# Side-chain swaps in a nanobody modelled against a DUF1249 protein

Target, a DUF1249 domain-containing protein from Pseudomonadota: MSRLSVLPVTALPNRLGQLMDRYADNYWRLVRLFPLLDLVPGGYRSLASDGIELQLEVIERHSYTLELRLTYGLIDPASGRRDPSAMVRIYTDARLAEVTHCEVSQRWEDMLGLRSVARELVDARMRMNSFLGRWLEYLEERGHSRFTLRSAIALEAGSAGADSAA

Starting nanobody: EVQLLESGGGLVQPGGSLRLSCAASGRTSDILAMAWFRQAPGKERELVSEIMDDGNTEYADSVKGRFTISRDNSKNTLYLQMNSLKPEDTAVYYCNANAFSPFGVEDYWGQGTLVTVSS

A model of the two together, with the target as the first chain:
């Protein structure tokens, strides 16, 4: 009668619900940190007391979605890449923000190698979105805010923004 | 930085139980996941179990149903309850924390604790 308690339970729908909770938390963190709903497409930079410049790019904005890229302005001398870097899709009607792509250390892949395909996908997204959440808290702790965010003229130069002069 | 200290290893007979503990200190708010790895003599280190910051857990197939990972966030302590131990569970068990840093994520490791299962 008690043997049902020993079976491991893989609850994929429960895991998806937990992922959606993480998306909701990250939406809140982003809206609290920056005035995302008011930003137009283009590049932005934020420099706070830590001296590490955050780059925020609003890639696309539609009626119910917003696509962002977050990265630091420092380039890792060993790799030549800006690390961390995250692509974030925001669903403004649902109040969710999900990481669609994230470049962090390769150790994530090394730790995930023993899981089923569906579970691996959810677990990988959970890790990316947990990283974003802590990163956004770190940015707030270091003094990033709507008051440190500025338009990045260099990112707007040479763009198809000739139409934006209208 | 995060520091990790394991305890609870020892000698146990097959079928016995042990509970491992790993106390985390330092910048524990940066921890995104904690895990137990093990390394038997002459073998590669392998993931045993992992718990994420949201409480979700994962187990290697070889330990499912016998081992239980848990975390006490108020004490910043990771546990591994090991039941129905077998000689093939003999290994040095390592606590691991995967933690946020401004330039990505970093792994932190404890010194390890030896578990010996012998008949």
């Amino acid at each position: 009668m008690s043997r049902l308690s020993v079976l491991p339970v893989t609850a994929l729908p429960n895991r998806l619900g937990q992922l959606m909770d993480r998306y909701a938390d990250n939406y809140w963190r982003l809206v609290r940190l920056f005035p995302l709903l008011d930003l137009v497409p283009g590049g932005y930079r934020s420099l706070a007391s830590d001296g590490i410049e955050l780059q925020l790019e609003v890639i696309e904005r539609h009626s119910y979605t917003l696509e962002l890229r977050l990265t630091y302005g420092l380039i890792d001398p060993a790799s030549g890449r800006r690390d961390p870097s995250a692509m974030v899709r925001i669903y403004t009607d649902a109040r969710l923000a999900e990481v669609t792509h994230c470049e962090v250390s390769q150790r994530w892949e090394d730790m995930l190698g023993l899981r089923s395909v569906a579970r691996e996908l959810v677990d990988a997204r959970m890790r990316m979105n947990s990283f974003l959440g802590r990163w956004l808290e770190y940015l707030e702790e270091r003094g990033h805010s709507r008051f440190t965010l500025r338009s990045a003229i260099a990112l707007e130069a040479g763009s198809a923004g000739a139409d934006s002069a209208a | 930085e995060v520091q990790l200290l394991e305890s609870g290893g020892g000698l146990v007979q097959p079928g016995g139980s042990l509970r491992l503990s790993c106390a985390a200190s330092g910048r524990t708010s940066d921890i995104l996941a904690m895990a137990w790895f093990r390394q038997a003599p002459g073998k590669e280190r392998e993931l045993v179990s992992e718990i994420m910051d949201d409480g979700n857990t994962e187990y290697a197939d070889s330990v499912k149903g016998r081992f239980t990972i848990s975390r006490d966030n108020s004490k910043n302590t990771l546990y591994l309850q090991m039941n129905s131990l077998k000689p093939e569970d003999t290994a040095v068990y390592y606590c691991n924390a995967n933690a946020f840093s401004p330039f990505g994520v970093e792994d932190y490791w404890g010194q390890g604790t030896l578990v010996t299962v012998s008949s």

The site is mostly helical. Target residues W108, M111, M126, F131, W135 and Y138 offer nonpolar and aromatic surface, interspersed with arginines such as R22, R127 and R134, while L74 to P77 form an adjoining loop. All structures and binding effects here are computed predictions, not experimental findings.

Numbering is sequential along each chain and follows no antibody scheme. Every swap is in the binder, and each variant is built on the template, the best design up to that point.

## L32F and N98D

Binder L32, in CDR1, rests against target S130 and F131, and N98, in CDR3, grazes target W108. Predicted affinity after L32F and N98D stands far below that of the template. The variant has no reliable placement on the target. A larger ring may crowd the helix, or a carboxylate may be unwelcome beside tryptophan, but the two effects cannot be separated.

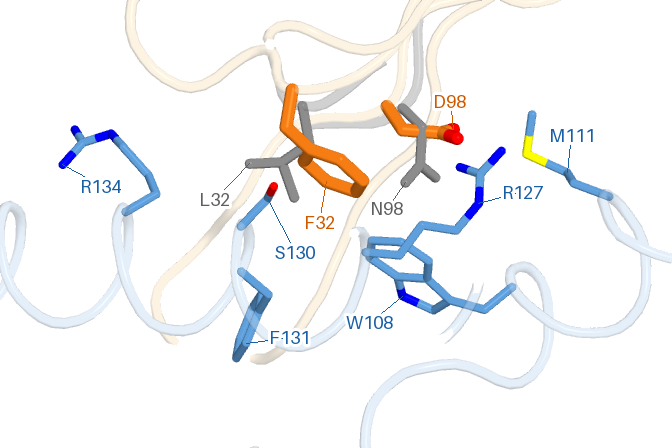
L32F and N98D are overlaid on the template's pose near target W108, S130 and F131, with old side chains gray, new ones orange and target residues blue. Dashes in these pictures mark polar contacts in a single prediction; the description keeps to bonds found in a majority of the models.

## P102I

Binder P102, in CDR3, lies against target Y138. With P102I, the modelled interface is likely far worse than the template's, and no dependable pose emerges. Isoleucine is also nonpolar, so the loss may reflect proline's compact shape or its restraint of the loop backbone.

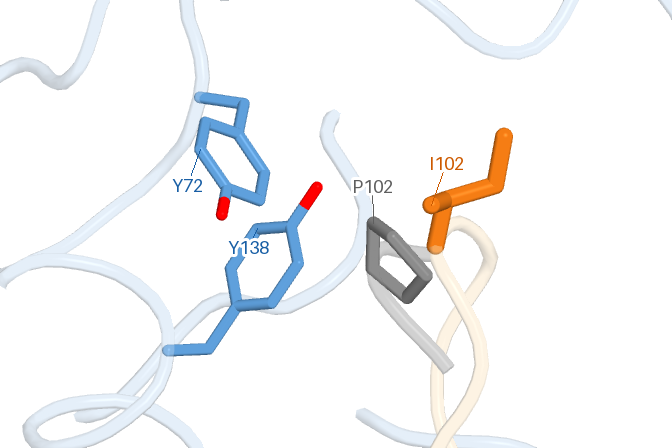
P102I is overlaid on the template's pose beside target Y72 and Y138.

## M52E and F100W

Binder M52, in CDR2, contacts target M126 and R127, while F100, in CDR3, nestles among target F131, R134, W135 and Y138. Introducing M52E and F100W brings a steep decline in predicted binding, and the complex is left uncertain. Glutamate puts charge in a packed position and tryptophan may overfill the aromatic pocket. Either could be responsible.

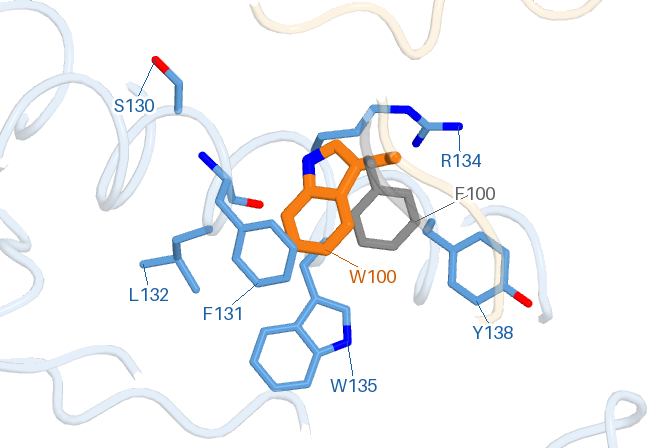
F100W is overlaid on the template's pose among target F131, R134, W135 and Y138.

## V105L

Binder V105, in CDR3, touches target F131. Should the binder carry V105L, its affinity is expected to hold about steady, so the template keeps valine. Leucine reaches target V104 and W108 as well as F131, and binder L32 picks up target R134. These extra contacts bring no clear benefit.

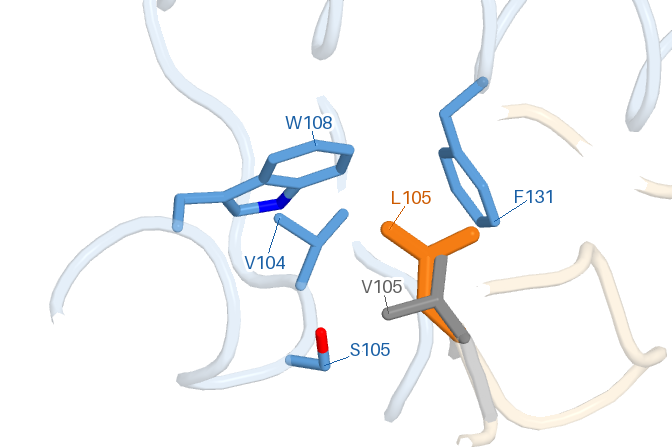
V105L is shown with target V104, S105, W108 and F131.

## G104R

Binder G104, in CDR3, only brushes target P84 and F131. Grafting G104R onto the template greatly loosens its predicted grip, and no credible pose remains. The loop may need glycine's flexibility or small size, and a long cation may be poorly suited to this arginine-rich surface.

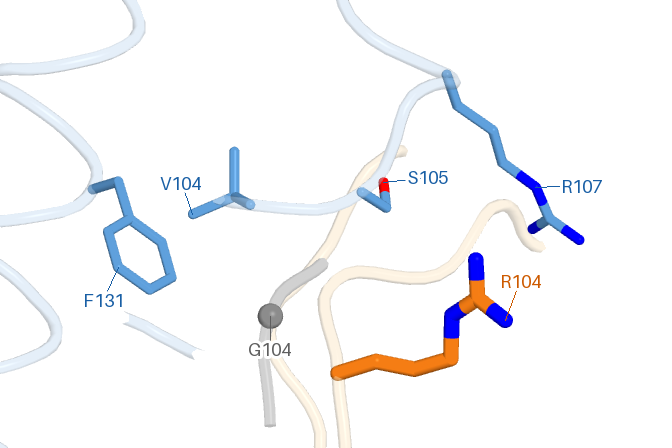
G104R is overlaid on the template's pose near target V104, S105, R107 and F131.

## D54M

Binder D54, in CDR2, sits against target M126 without forming a salt bridge. D54M is favorable for predicted binding and enters the template. Methionine keeps the M126 contact, extends along target Q18 and R22, and hydrogen-bonds to Q18 through the backbone. A flexible nonpolar chain probably covers these long side chains better than a short acid does.

The pose also shifts. Binder N56 meets target M126, and target R15 gains a backbone hydrogen bond with binder T57 and a salt bridge with binder E58. Binder S29 loses its backbone hydrogen bond to target R134.

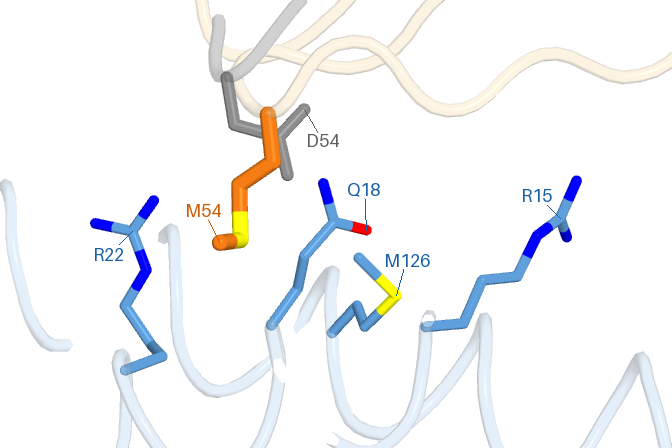
D54M is shown with target R15, Q18, R22 and M126.

## E50Q and F103M

Binder E50, in CDR2, forms a salt bridge with target R127, and F103, in CDR3, leans on target I52 and L74. After E50Q and F103M, computed affinity stands far below the template's, with no trustworthy pose. The pair removes both a complementary charge and a flat ring, and their shares of the loss are unknown.

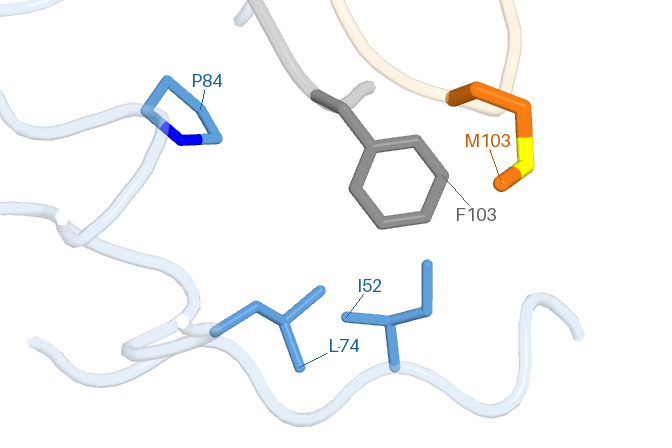
F103M is overlaid on the template's pose near target I52, L74 and P84.

## M52E

Binder M52 still lies across target M126 and R127. With M52E alone, the modelled interface is likely far worse than the template's, and the binder finds no settled position. Although R127 might seem to invite an acid, it already pairs with binder E50, and target D123 is nearby. The position probably needs nonpolar packing. This swap could account for the earlier loss with F100W, leaving the effect of tryptophan unresolved.

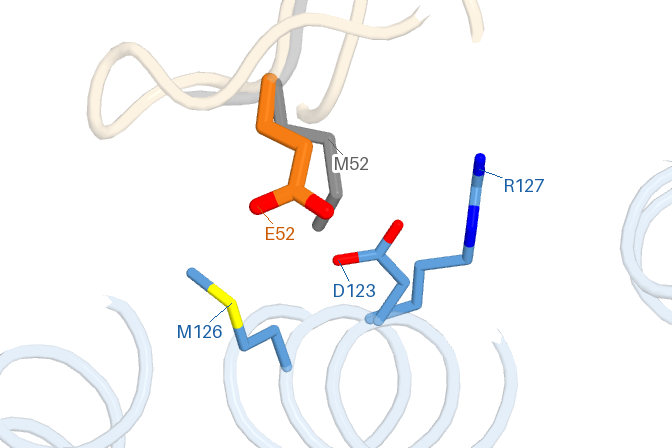
M52E is overlaid on the template's pose near target D123, M126 and R127.

## T57V

Binder T57, in CDR2, hydrogen-bonds to target R15 through the backbone. Introducing T57V gives no appreciable shift in predicted binding, and threonine stays. Valine has a similar shape and retains the bond, which suggests that the threonine hydroxyl contributes little.

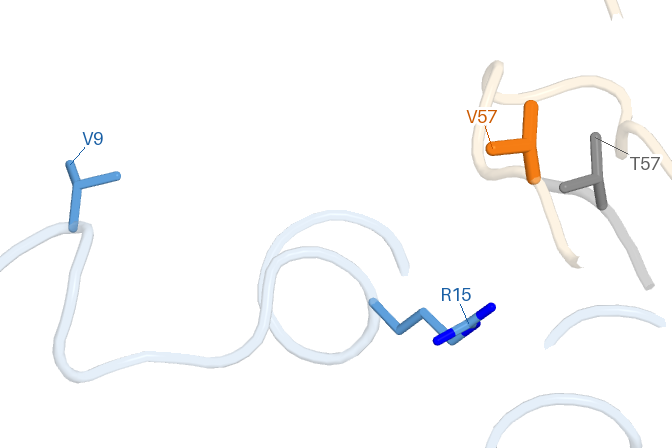
T57V is shown with target V9 and R15.

## V105I

Binder V105 now contacts target V104 and F131. Should the binder carry V105I, its affinity is predicted to fall. Isoleucine keeps both contacts and adds a backbone hydrogen bond to target S105 as the pose moves, so the contacts do not explain the loss. Since leucine was tolerated on an earlier template, shape may matter more than size.

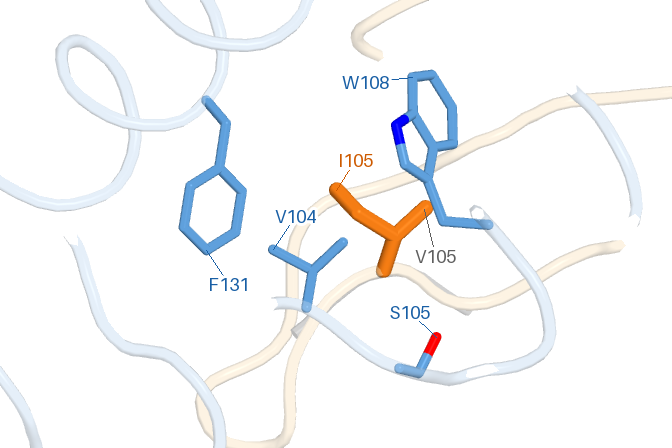
V105I is shown with target V104, S105, W108 and F131.

## P102Y

Binder P102 remains against target Y138. Grafting P102Y onto the template sharply weakens its modelled grip, leaving no convincing pose. Both an aliphatic and an aromatic replacement are now disfavored, consistent with proline shaping CDR3 or fitting a tight space.

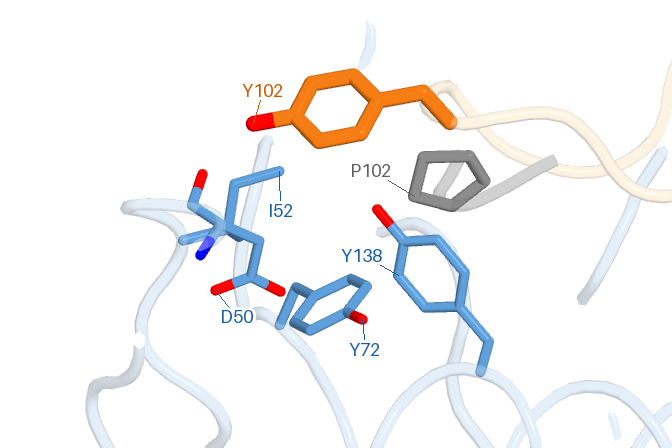
P102Y is overlaid on the template's pose near target D50, I52, Y72 and Y138.

## E58Y

Binder E58, in CDR2, forms salt bridges with target R15 and R119 but also lies near the like charge of target D123. E58Y is favorable for computed binding and is carried forward. Tyrosine gives up the salt bridges and keeps the packing against R119. Relief of the repulsion may outweigh the lost ion pairs, which are often weak at exposed sites.

In the shifted pose, binder N56 hydrogen-bonds to target D123 and binder S29 regains its bond to target R134. Binder T57 releases target R15.

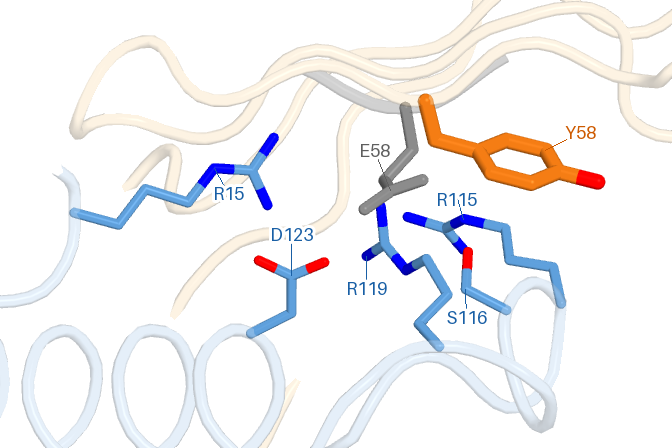
E58Y is shown with target R15, R115, R119 and D123.

## E106R and D107Q

In CDR3, binder E106 has no persistent target contact, and D107 forms a salt bridge with target R115. Predicted affinity after E106R and D107Q stands above that of the template, which takes on both swaps. Binder R106 also lacks a lasting partner, while Q107 settles against target M111.

The pose moves again, bringing binder A33 onto target W108 and framework residues F37 and L47 onto target L112 and L114, respectively. Binder L32 leaves target S130, E50 loses a salt bridge with target R115, and N56 loses its bond to target D123. Broader nonpolar packing may explain the gain, but neither swap can be credited alone.

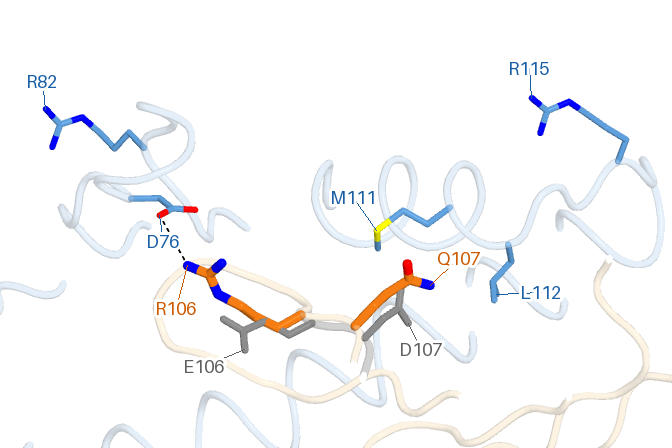
E106R and D107Q are shown with target D76, R82, M111, L112 and R115.

## N56D

Binder N56, in CDR2, rests on target M126. With N56D, the modelled interface is likely worse than the template's. Aspartate contacts target Q18 and forms a salt bridge with target R22. However, binder M54 loses its packing and backbone bond with Q18, and binder F37 leaves target L112. The new ion pair seems to cost more in disturbed contacts than it returns.

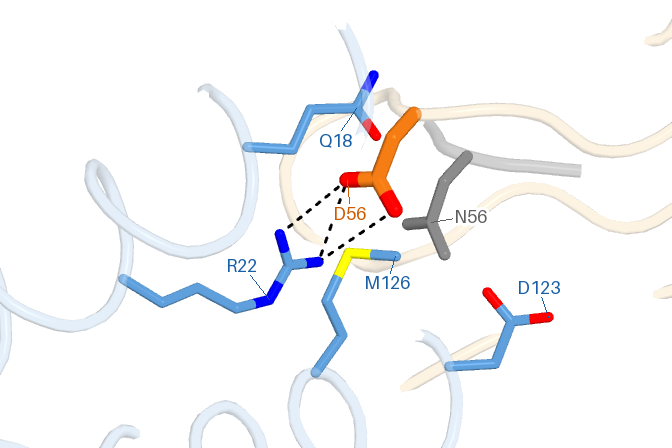
N56D is shown with target Q18, R22, D123 and M126.

## L32F and F103P

Binder L32 now fits among target W108, F131 and R134, and F103 lies along the target loop from L74 to P77. Introducing L32F and F103P produces a large decline in expected binding, without a reliable pose. Both variants containing L32F behave this way, which hints at crowding, although that swap never appears alone.

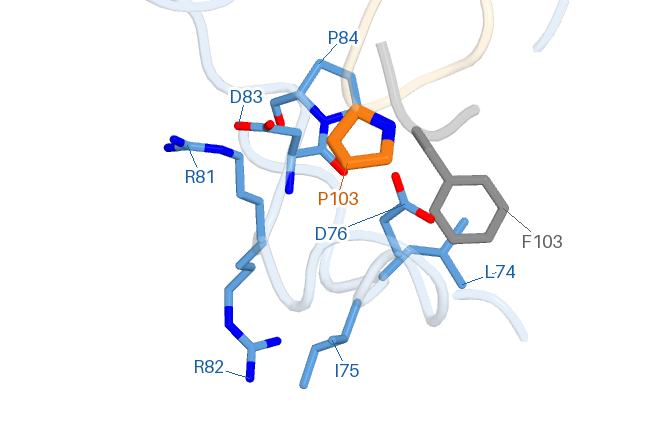
F103P is overlaid on the template's pose near target L74, I75, D76 and P84.

## N56D and F103P

Binder N56 contacts target M126, and F103 covers target L74, I75, D76 and P77. Should the binder carry N56D and F103P, its affinity is predicted to fall steeply. Aspartate again pairs with target R22, this time keeping M126. Proline touches target Y72, L74 and P84 but leaves the rest of the stretch that phenylalanine covered. Binder M54 loses its packing on target Q18 and M126, and binder P102 leaves target Y72. The drop exceeds that of N56D alone, suggesting that F103P adds to it.

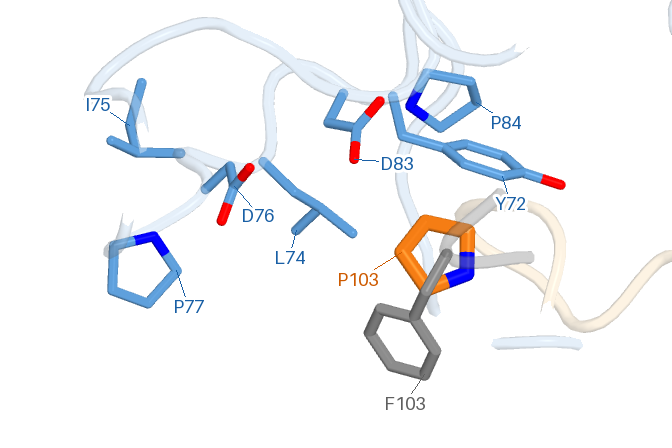
F103P is shown with target Y72, L74, I75, D76, P77 and P84.

## The resulting design

The best design carries D54M, E58Y, E106R and D107Q. Its predicted binding is far better than that of the starting nanobody, and its interface is modelled with confidence.

Final sequence: EVQLLESGGGLVQPGGSLRLSCAASGRTSDILAMAWFRQAPGKERELVSEIMDMGNTYYADSVKGRFTISRDNSKNTLYLQMNSLKPEDTAVYYCNANAFSPFGVRQYWGQGTLVTVSS

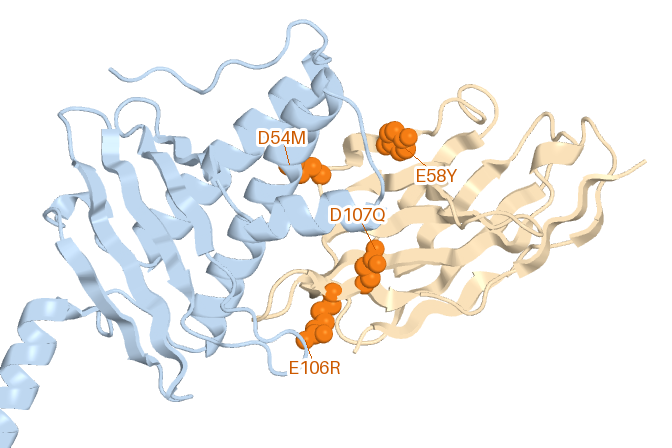
The whole complex shows the target in pale blue, the binder in pale orange and the side chains that differ from the start as orange spheres.

## What the predictions favor

The modelled interface centers on nonpolar packing. Binder L32, F100 and V105 surround target F131, with F100 also reaching target W135 and Y138. The predictions favor a compact proline at binder position 102 and glycine at 104, and the favored designs keep an aromatic F103 on the target loop. In CDR2, they favor methionine over an acid at both 52 and 54, beside target M126, and tyrosine over glutamate at 58, which ends up against target L114. They also favor binder R106 and Q107 as a pair.

Acids persist where they have established partners: binder D30, E50 and D53 pair with target R134, R127 and R22, respectively. Valine at binder position 57 and leucine at 105 appear tolerated.

The predictions argue against adding acids at binder positions 52 and 56, larger side chains at 102 and 104, and isoleucine at 105. Phenylalanine at 32 and replacements at 103 are suspect, though seen only in combinations. Despite the target's many arginines, an extra salt bridge does not by itself improve predicted binding, especially when it disturbs existing packing.